Changing an antibody against a Mesorhizobium DUF982 protein

The antibody covers a helix of the target, the charged loop that follows it, part of another helix, and a neighbouring loop and strand. The target is a DUF982 domain-containing protein from Mesorhizobium, and the binder is an Fv, a pair of variable domains. All structures and binding effects here are computed, not measured in a laboratory.

Target: MDKLQFTVPVRIKADPTAHVSEIYDVDDALTFLQNWETGRLGPVYQTAMSSCFAAKVNEVTAEQARNDFLNFAQVAGILAKDDAPSTVPEGENGLKPVPK

Starting antibody: VH: QVQLTESGPGLVAPSQSLSITCTVSGFSLTDYDVHWVRQPPGKGLEWLVVIWFFGSTSYNSALKSRLSISKDNSKSQVFLKMNSLQTDDTAMYYCARLGQNAYWGQGTTLTVSS VL: DIELTQSPATLSVTPGDSVSLSCRASQSVSSFLHWYQQKSHESPRLLIKYASSLQSGIPSRFSGSGSGTDFTLSINSVETEDFGMYFCQQLNFRYSTFGGGTKLEIK

Backbone model:
């Protein structure tokens, strides 16, 4: 339903004691970035933030924003490991979790 | 060392305006958002407003008509203004850097009384 | 706007008891839910970030769980220093809200 939904969620583990979080759409990505403090000075964080805002105004696609956010997550070292499944139960009307 | 320090008038008459300054150190306002949160005596925390690092602002919807926030990045200062004060605006006012980590000022007390 | 409802409003316990505090969001906040402790005459202190991640320096008797709309802060074997107010917070890219708080007090 939401055209800003990612085709595949980005899986995040913000620190070793956190549960895996799944980032389903541009709004989730923006919320995570606003909560995030480490590395805000770096160009990768700034690109992810700018790309997600650009997606909100239809200047880039949700998938471009996802790729930039994915790159941020990789550089920040918070991308979840292979054991965390990318598939989740189909969401209700909110499109969270993402359908297969 | 991250520090935030609030400075305000202490006592203000009803119907007048509040101006409070938050002075920050240990970080740049071009990199981090700053929030204002208040707490009436014996009550819970009420979020008021944020000024985002990129300059945009977001307000508590119930108070938006009376609030404004601005900042001077070069002076490391954030400014809160609240108009049309009433006695129930009496509270401790905090500025804070919130998110993955939280840093709060010590707060400044505002009393709205005749 | 997202509302956070904390329950109970007051929880009276004896040191050594284990307790759970509830925070419910009016709409999903995913895992972007944080827990604070506030003692009398002090600024709030971050305990749990991202629903379940223990902040550095916080005792391991504190833990958090939940996602979406239902969140729990648990304190295993309450100590006398744990009495005070507890608040949940959501922070998204538009705004933040706090729950009304739960007072943890000695029975």
């Amino acid at each position: 339903m939401d055209k800003l939904q990612f085709t595949v969620p980005v899986r995040i583990k913000a620190d070793p004691t956190a549960h895996v979080s799944e980032i389903y759409d541009v709004d989730d990505a923006l919320t995570f970035l606003q909560n995030w403090e480490t590395g805000r000075l770096g160009p990768v964080y700034q690109t992810a933030m700018s790309s997600c805002f650009a997606a909100k105004v239809n200047e880039v696609t949700a998938e471009q924003a996802r790729n930039d956010f994915l790159n941020f997550a990789q550089v920040a070292g918070i991308l979840a490991k292979d054991d965390a499944p990318s598939t989740v139960p189909e969401g209700e009307n909110g499109l969270k979790p993402v359908p297969k | 060392q991250v520090q935030l320090t609030e400075s305000g008038p202490g006592l203000v008459a009803p119907s007048q305006s509040l101006s409070i300054t938050c002075t920050v150190s240990g970080f740049s306002l071009t990199d981090y958002d700053v929030h204002w949160v208040r707490q009436p005596p014996g009550k819970g925390l009420e979020w008021l407003v944020v000024i985002w690092f990129f300059g945009s602002t977001s307000y508590n919807s119930a108070l938006k008509s009376r609030l404004s926030i601005s900042k001077d990045n070069s002076k490391s200062q954030v400014f809160l203004k609240m108009n049309s004060l009433q006695t129930d605006d009496t509270a401790m006012y905090y500025c804070a850097r919130l998110g993955q980590n939280a840093y709060w000022g010590q707060g400044t007390t505002l009393t709205v009384s005749s | 706007d997202i509302e956070l409802t904390q329950s109970p409003a007051t929880l009276s316990v004896t040191p050594g008891d284990s307790v759970s505090l509830s925070c419910r969001a009016s709409q999903s906040v995913s895992s972007f839910l944080h827990w604070y402790q506030q003692k009398s005459h002090e600024s709030p202190r971050l305990l749990i970030k991202y629903a379940s991640s223990l902040q550095s320096g916080i005792p391991s008797r504190f833990s958090g769980s939940g996602s979406g709309t239902d969140f729990t802060l648990s304190i295993n074997s309450v100590e006398t220093e744990d009495f005070g107010m507890y608040f949940c917070q959501q922070l998204n890219f538009r705004y933040s809200t706090f729950g009304g708080g739960t007072k943890l007090e000695i029975k």

Residues are numbered sequentially along each chain, not by an antibody scheme. Each mutant is compared with the baseline, the best design so far.

1. Heavy-chain Asp33→Lys with light-chain Asn92→Tyr makes predicted binding much weaker. Asp33 forms a salt bridge with target Arg40, and Asn92 rests against target Thr31. The mutant cannot be placed reliably on the target. Charge repulsion from lysine or crowding by tyrosine could be responsible.

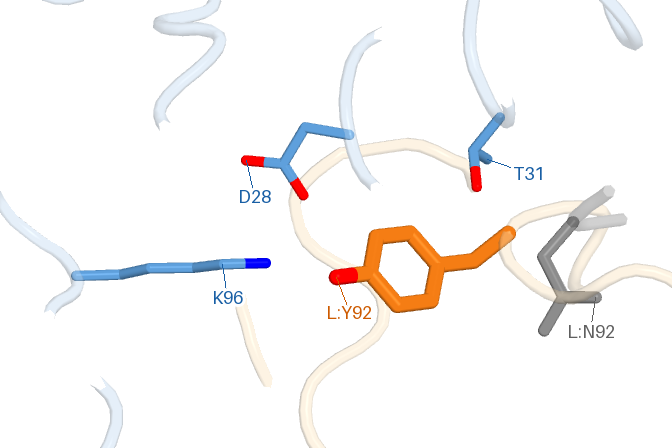
Light-chain Asn92→Tyr, laid onto the baseline pose near target Asp28, Thr31 and Lys96, with the old side chain gray, the new one orange and target residues blue. Here and below, any dashes link polar atoms that lie close in one sampled model; the text goes by what most predictions agree on, which may be fewer bonds.

2. Light-chain Ser53→Glu leaves predicted binding about the same. This CDR-L2 serine hydrogen-bonds to target Asp15. Glutamate keeps the contact with target Ala18 but replaces the bond with a like-charge approach, which this edge of the site seems to tolerate.

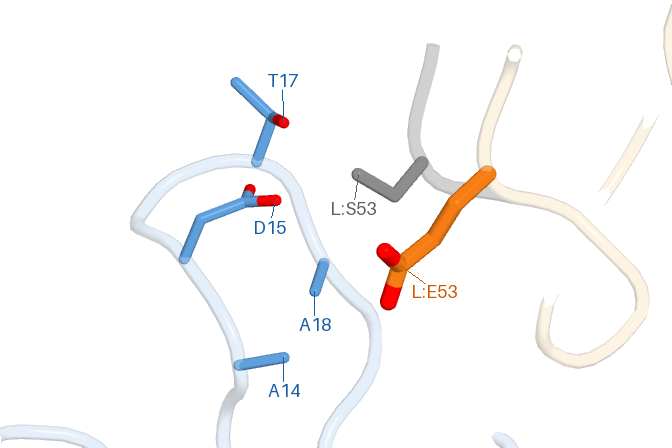
Light-chain Ser53→Glu beside target Asp15, Thr17 and Ala18.

3. Heavy-chain Asp33→Gly comes out level in the prediction. The CDR-H1 salt bridge to target Arg40 disappears, and glycine makes no lasting contact. The bridge appears dispensable, so its loss alone probably does not explain mutant 1.

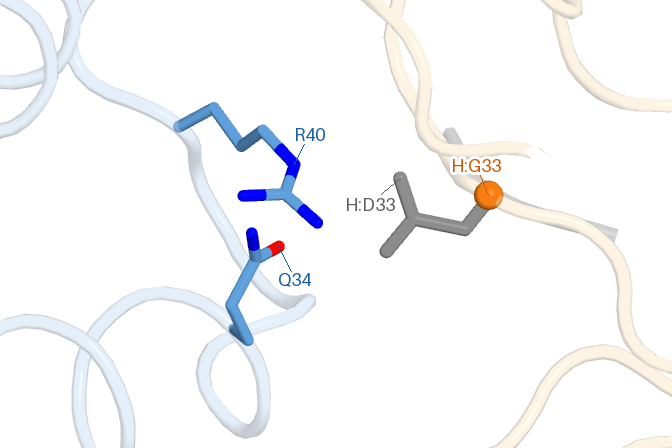
Heavy-chain Asp33→Gly near target Gln34 and Arg40.

4. Light-chain Ser30→Glu with light-chain Phe32→Leu is strongly disfavored by the calculation. In the baseline, Ser30 grazes target Asp28, while the ring lies against target Thr31 and Phe32. The mutant has no dependable pose. An acid beside Asp28, poorer packing by leucine, or both may be the cause.

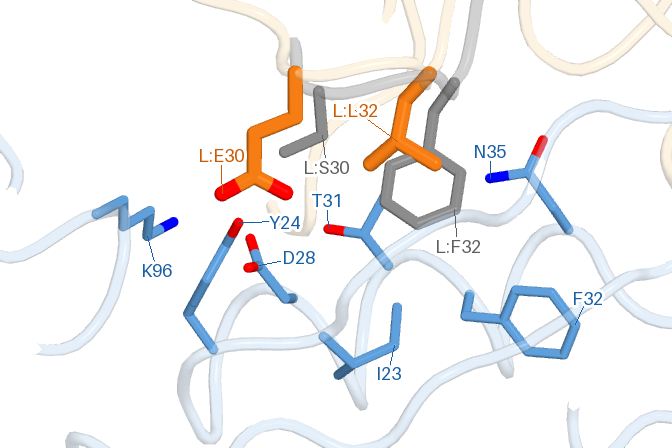
Light-chain Ser30→Glu and Phe32→Leu, laid onto the baseline pose near target Asp28, Thr31 and Phe32.

5. With heavy-chain Phe53→His, predicted binding is essentially unchanged. This CDR-H2 position gives up packing against target Met49 and gains a hydrogen bond to target Arg40, apparently an even trade.

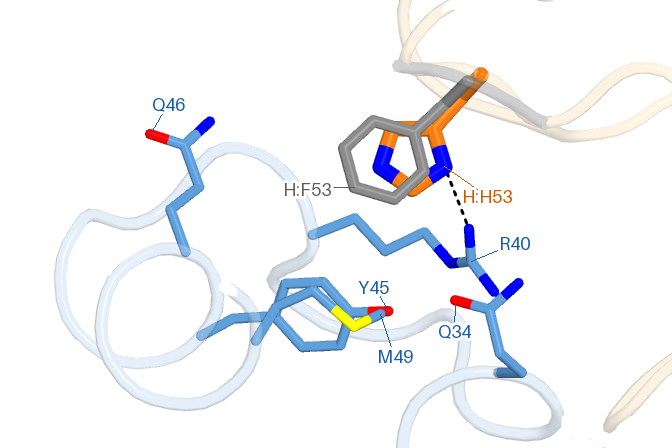
Heavy-chain Phe53→His near target Arg40, Gln46 and Met49.

6. Light-chain Phe93→Tyr is neither favored nor disfavored by the calculation. The CDR-L3 ring still lies against target Asp27, Leu30 and Lys56, and tyrosine adds hydrogen bonds to Asp27 and Lys56. These may merely replace bonds that the charged groups would make with water.

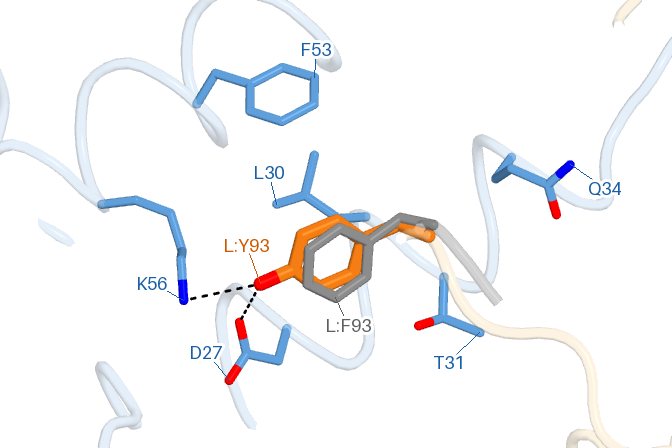
Light-chain Phe93→Tyr among target Asp27, Leu30 and Lys56.

7. Heavy-chain Arg97→Tyr is predicted to weaken binding. Arginine, at the base of CDR-H3, forms a salt bridge with target Glu37, which tyrosine cannot do. The mutant's pose is uncertain, so lost attraction and a disturbed loop are both possible explanations.

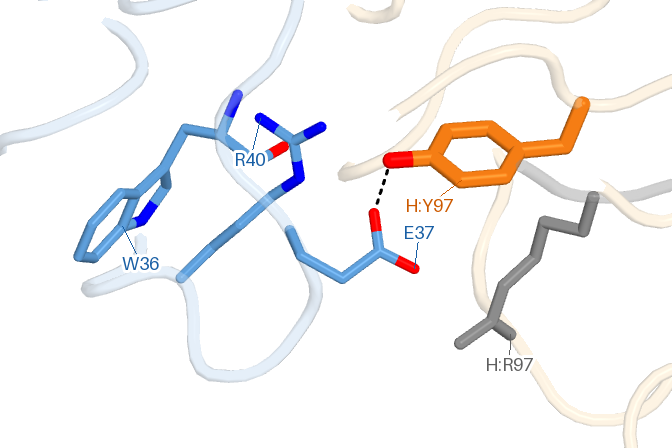
Heavy-chain Arg97→Tyr near target Trp36, Glu37 and Arg40.

8. Light-chain Phe32→Met makes little difference to predicted binding. Methionine keeps the CDR-L1 packing against target Thr31 and Phe32 and reaches target Asn35, which light-chain Tyr50 releases. A flexible nonpolar side chain can apparently stand in for the ring.

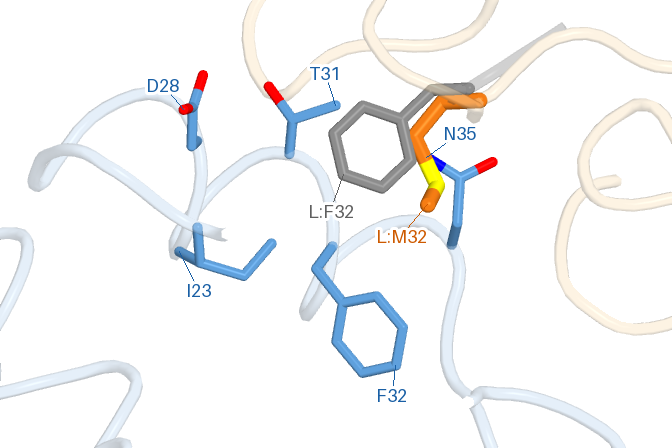
Light-chain Phe32→Met against target Thr31, Phe32 and Asn35.

9. Heavy-chain Phe53→Tyr comes out far ahead in the prediction and becomes the baseline. The ring leaves target Met49 to lie against target Arg40, and tyrosine hydrogen-bonds to target Gln46. Combining a broad ring with a distant hydroxyl, which neither phenylalanine nor histidine offers, probably suits this spot. Elsewhere, light-chain Ser30 bonds to target Asp28 and light-chain Phe32 reaches target Ile23. Heavy-chain Arg97 loses its salt bridge, suggesting that mutant 7 suffers from more than that loss.

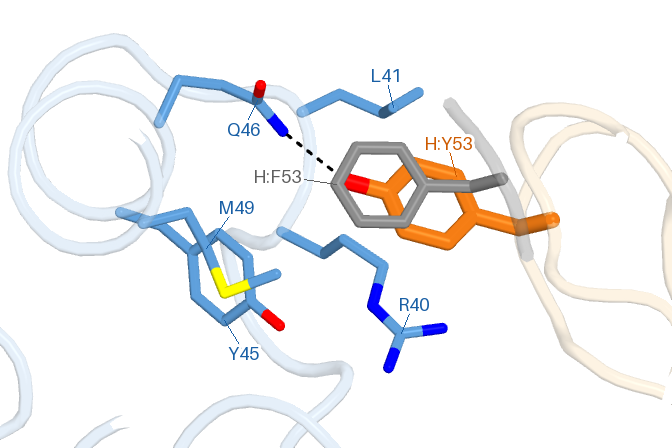
Heavy-chain Phe53→Tyr near target Arg40, Gln46 and Met49.

10. Light-chain Phe93→Tyr, now on the new baseline, leaves predicted binding level. Tyrosine again hydrogen-bonds to target Asp27 and Lys56, and its packing shifts from Lys56 toward target Gln34 and Phe53. Extra contacts need not bring a net gain.

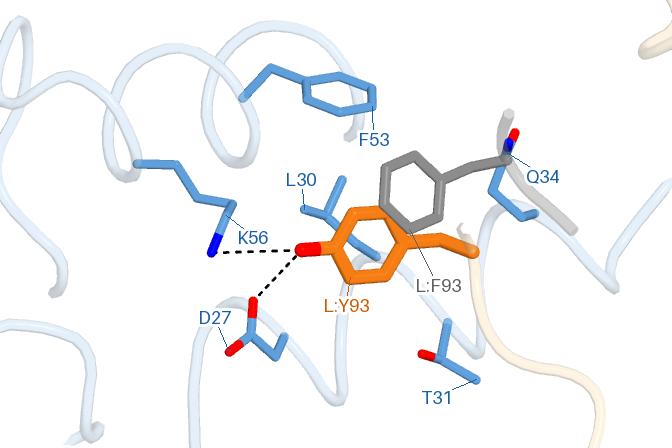
Light-chain Phe93→Tyr near target Asp27, Gln34, Phe53 and Lys56.

11. Light-chain Phe32→His with light-chain Tyr50→Glu falls far behind in the prediction. Together, the original rings cover target Ala14, Ile23, Asp28, Thr31 and Phe32. Histidine retains only Thr31, and glutamate just brushes target Asn35. Polar replacements probably leave this largely nonpolar patch poorly covered, though their separate effects are unknown.

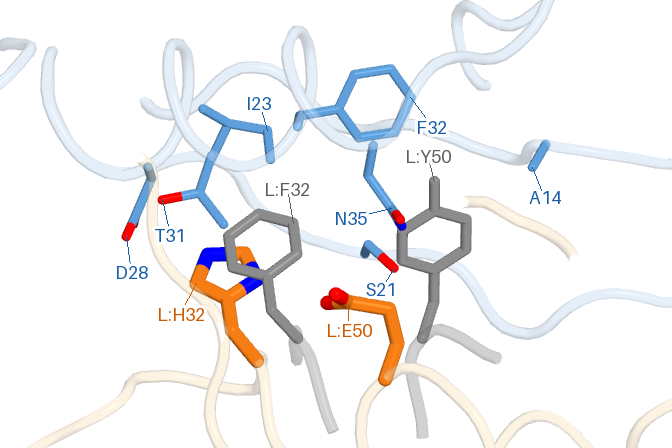
Light-chain Phe32→His and Tyr50→Glu near target Ala14, Ile23, Thr31, Phe32 and Asn35.

12. Heavy-chain Phe54→Met with light-chain Leu54→Tyr is predicted to strengthen binding, and both enter the baseline. Neither old residue touches the target consistently. Methionine now skims target Gln34, tyrosine skims target Thr17, and light-chain Phe93 reaches target Phe53. These modest contacts do not clearly explain the gain or show which change matters.

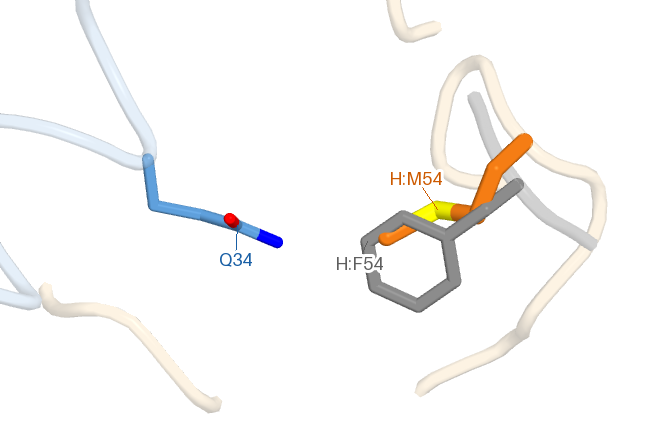
Heavy-chain Phe54→Met near target Gln34.

13. For heavy-chain Tyr32→Trp with light-chain Phe93→Tyr, predicted binding is much weaker. Tyr93 makes its familiar hydrogen bonds but loses packing on target Thr31 and Gln34. Tryptophan keeps the contact with target Glu37 and extends to target Arg40, which loses its contact with heavy-chain Tyr53 and its bond to the backbone of heavy-chain Asp31. Since Phe93→Tyr alone is neutral on earlier baselines, the bulky tryptophan is the likelier cause.

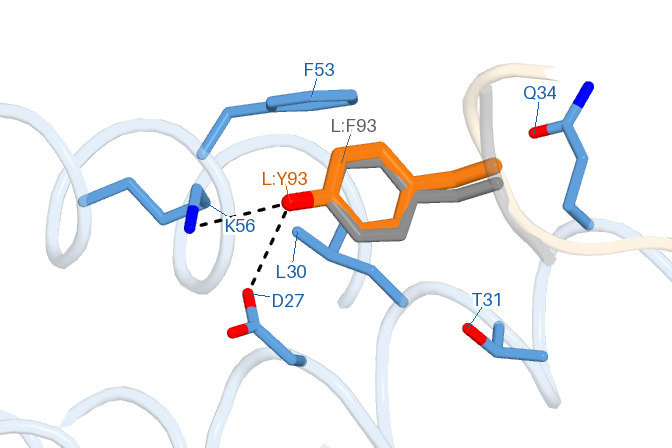
Light-chain Phe93→Tyr near target Asp27, Leu30, Phe53 and Lys56.

14. Heavy-chain Gln100→Tyr with light-chain Ser53→Asn is disfavored by the calculation. Gln100, in CDR-H3, hydrogen-bonds to target Glu37 and Thr38. Tyrosine loses those bonds, keeps the contacts with target Asn35 and Trp36, and reaches target Ala14 and Asp15. Asn53 stays against target Ala18 and adds a bond to the target His19 backbone. Losing glutamine's network is a plausible cause, but neither change is tested alone.

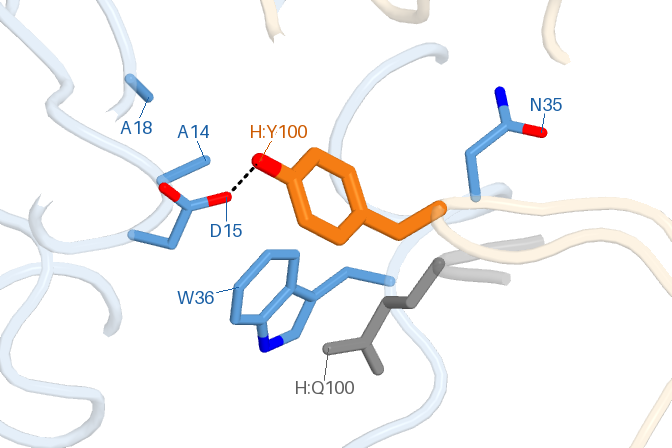
Heavy-chain Gln100→Tyr near target Asp15, Asn35 and Trp36, with the baseline laid onto the mutant's pose.

15. Light-chain Ser53→Gly with light-chain Tyr54→Leu is favored by the calculation and becomes the baseline. Glycine trades packing on target Ala18 for glancing contacts with target Asp15, Thr17 and Ala18. The restored leucine, where tyrosine only grazes Thr17, hydrogen-bonds to it through its backbone. Light-chain framework Lys49 gains a salt bridge to Asp15. Smaller side chains may let the loops settle together, though the credit cannot be divided.

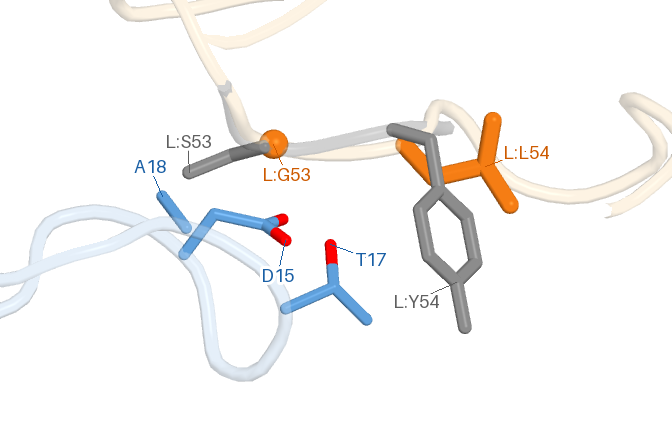
Light-chain Ser53→Gly and Tyr54→Leu near target Asp15, Thr17 and Ala18, with the previous baseline laid onto the mutant's pose.

16. Heavy-chain Tyr53→Lys is predicted to weaken binding greatly. Tyrosine lies against target Arg40 and Leu41 and hydrogen-bonds to target Gln46. Lysine loses all of this and brings a positive charge close to Arg40, so lost packing and repulsion probably both contribute.

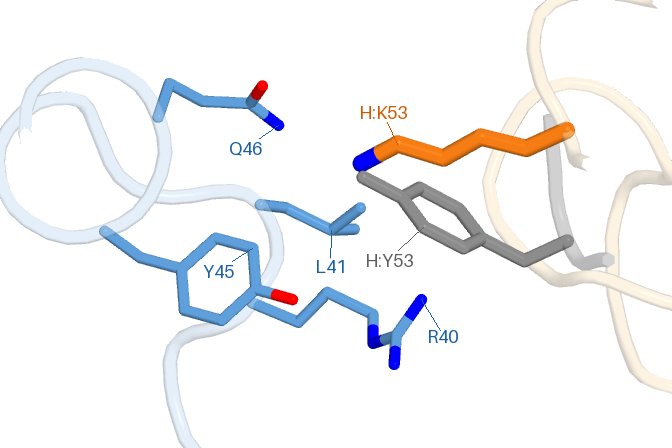
Heavy-chain Tyr53→Lys near target Arg40, Leu41 and Gln46.

The best design is mutant 15, which carries heavy-chain Phe53→Tyr, heavy-chain Phe54→Met and light-chain Ser53→Gly. Its modelled interface is confident, and its predicted binding is much stronger than the starting antibody's.

Final antibody: VH: QVQLTESGPGLVAPSQSLSITCTVSGFSLTDYDVHWVRQPPGKGLEWLVVIWYMGSTSYNSALKSRLSISKDNSKSQVFLKMNSLQTDDTAMYYCARLGQNAYWGQGTTLTVSS VL: DIELTQSPATLSVTPGDSVSLSCRASQSVSSFLHWYQQKSHESPRLLIKYASGLQSGIPSRFSGSGSGTDFTLSINSVETEDFGMYFCQQLNFRYSTFGGGTKLEIK

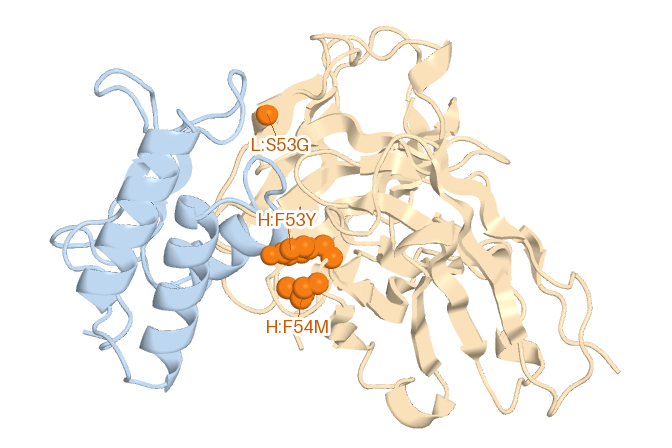
The final complex, with the target pale blue, the binder pale orange and side chains that differ from the start as orange spheres.

The predictions most clearly favor tyrosine at heavy-chain 53, covering target Arg40 and Leu41 and bonding to target Gln46. They support keeping heavy-chain Arg97 and, less directly, heavy-chain Gln100 along the target's Asn35–Thr38 stretch. The patch around target Phe32 appears to want nonpolar cover from phenylalanine or methionine at light-chain 32, with light-chain Tyr50 alongside. Either phenylalanine or tyrosine serves at light-chain 93, over target Leu30. Light-chain Gly53 with Leu54 suits the target's Asp15–Ala18 loop, and heavy-chain Met54 is favored only as part of a pair.

The calculation disfavors lysine beside target Arg40. On the evidence of paired changes, it also warns against tryptophan at heavy-chain 32, an acid beside target Asp28, and polar replacements for light-chain Phe32 and Tyr50.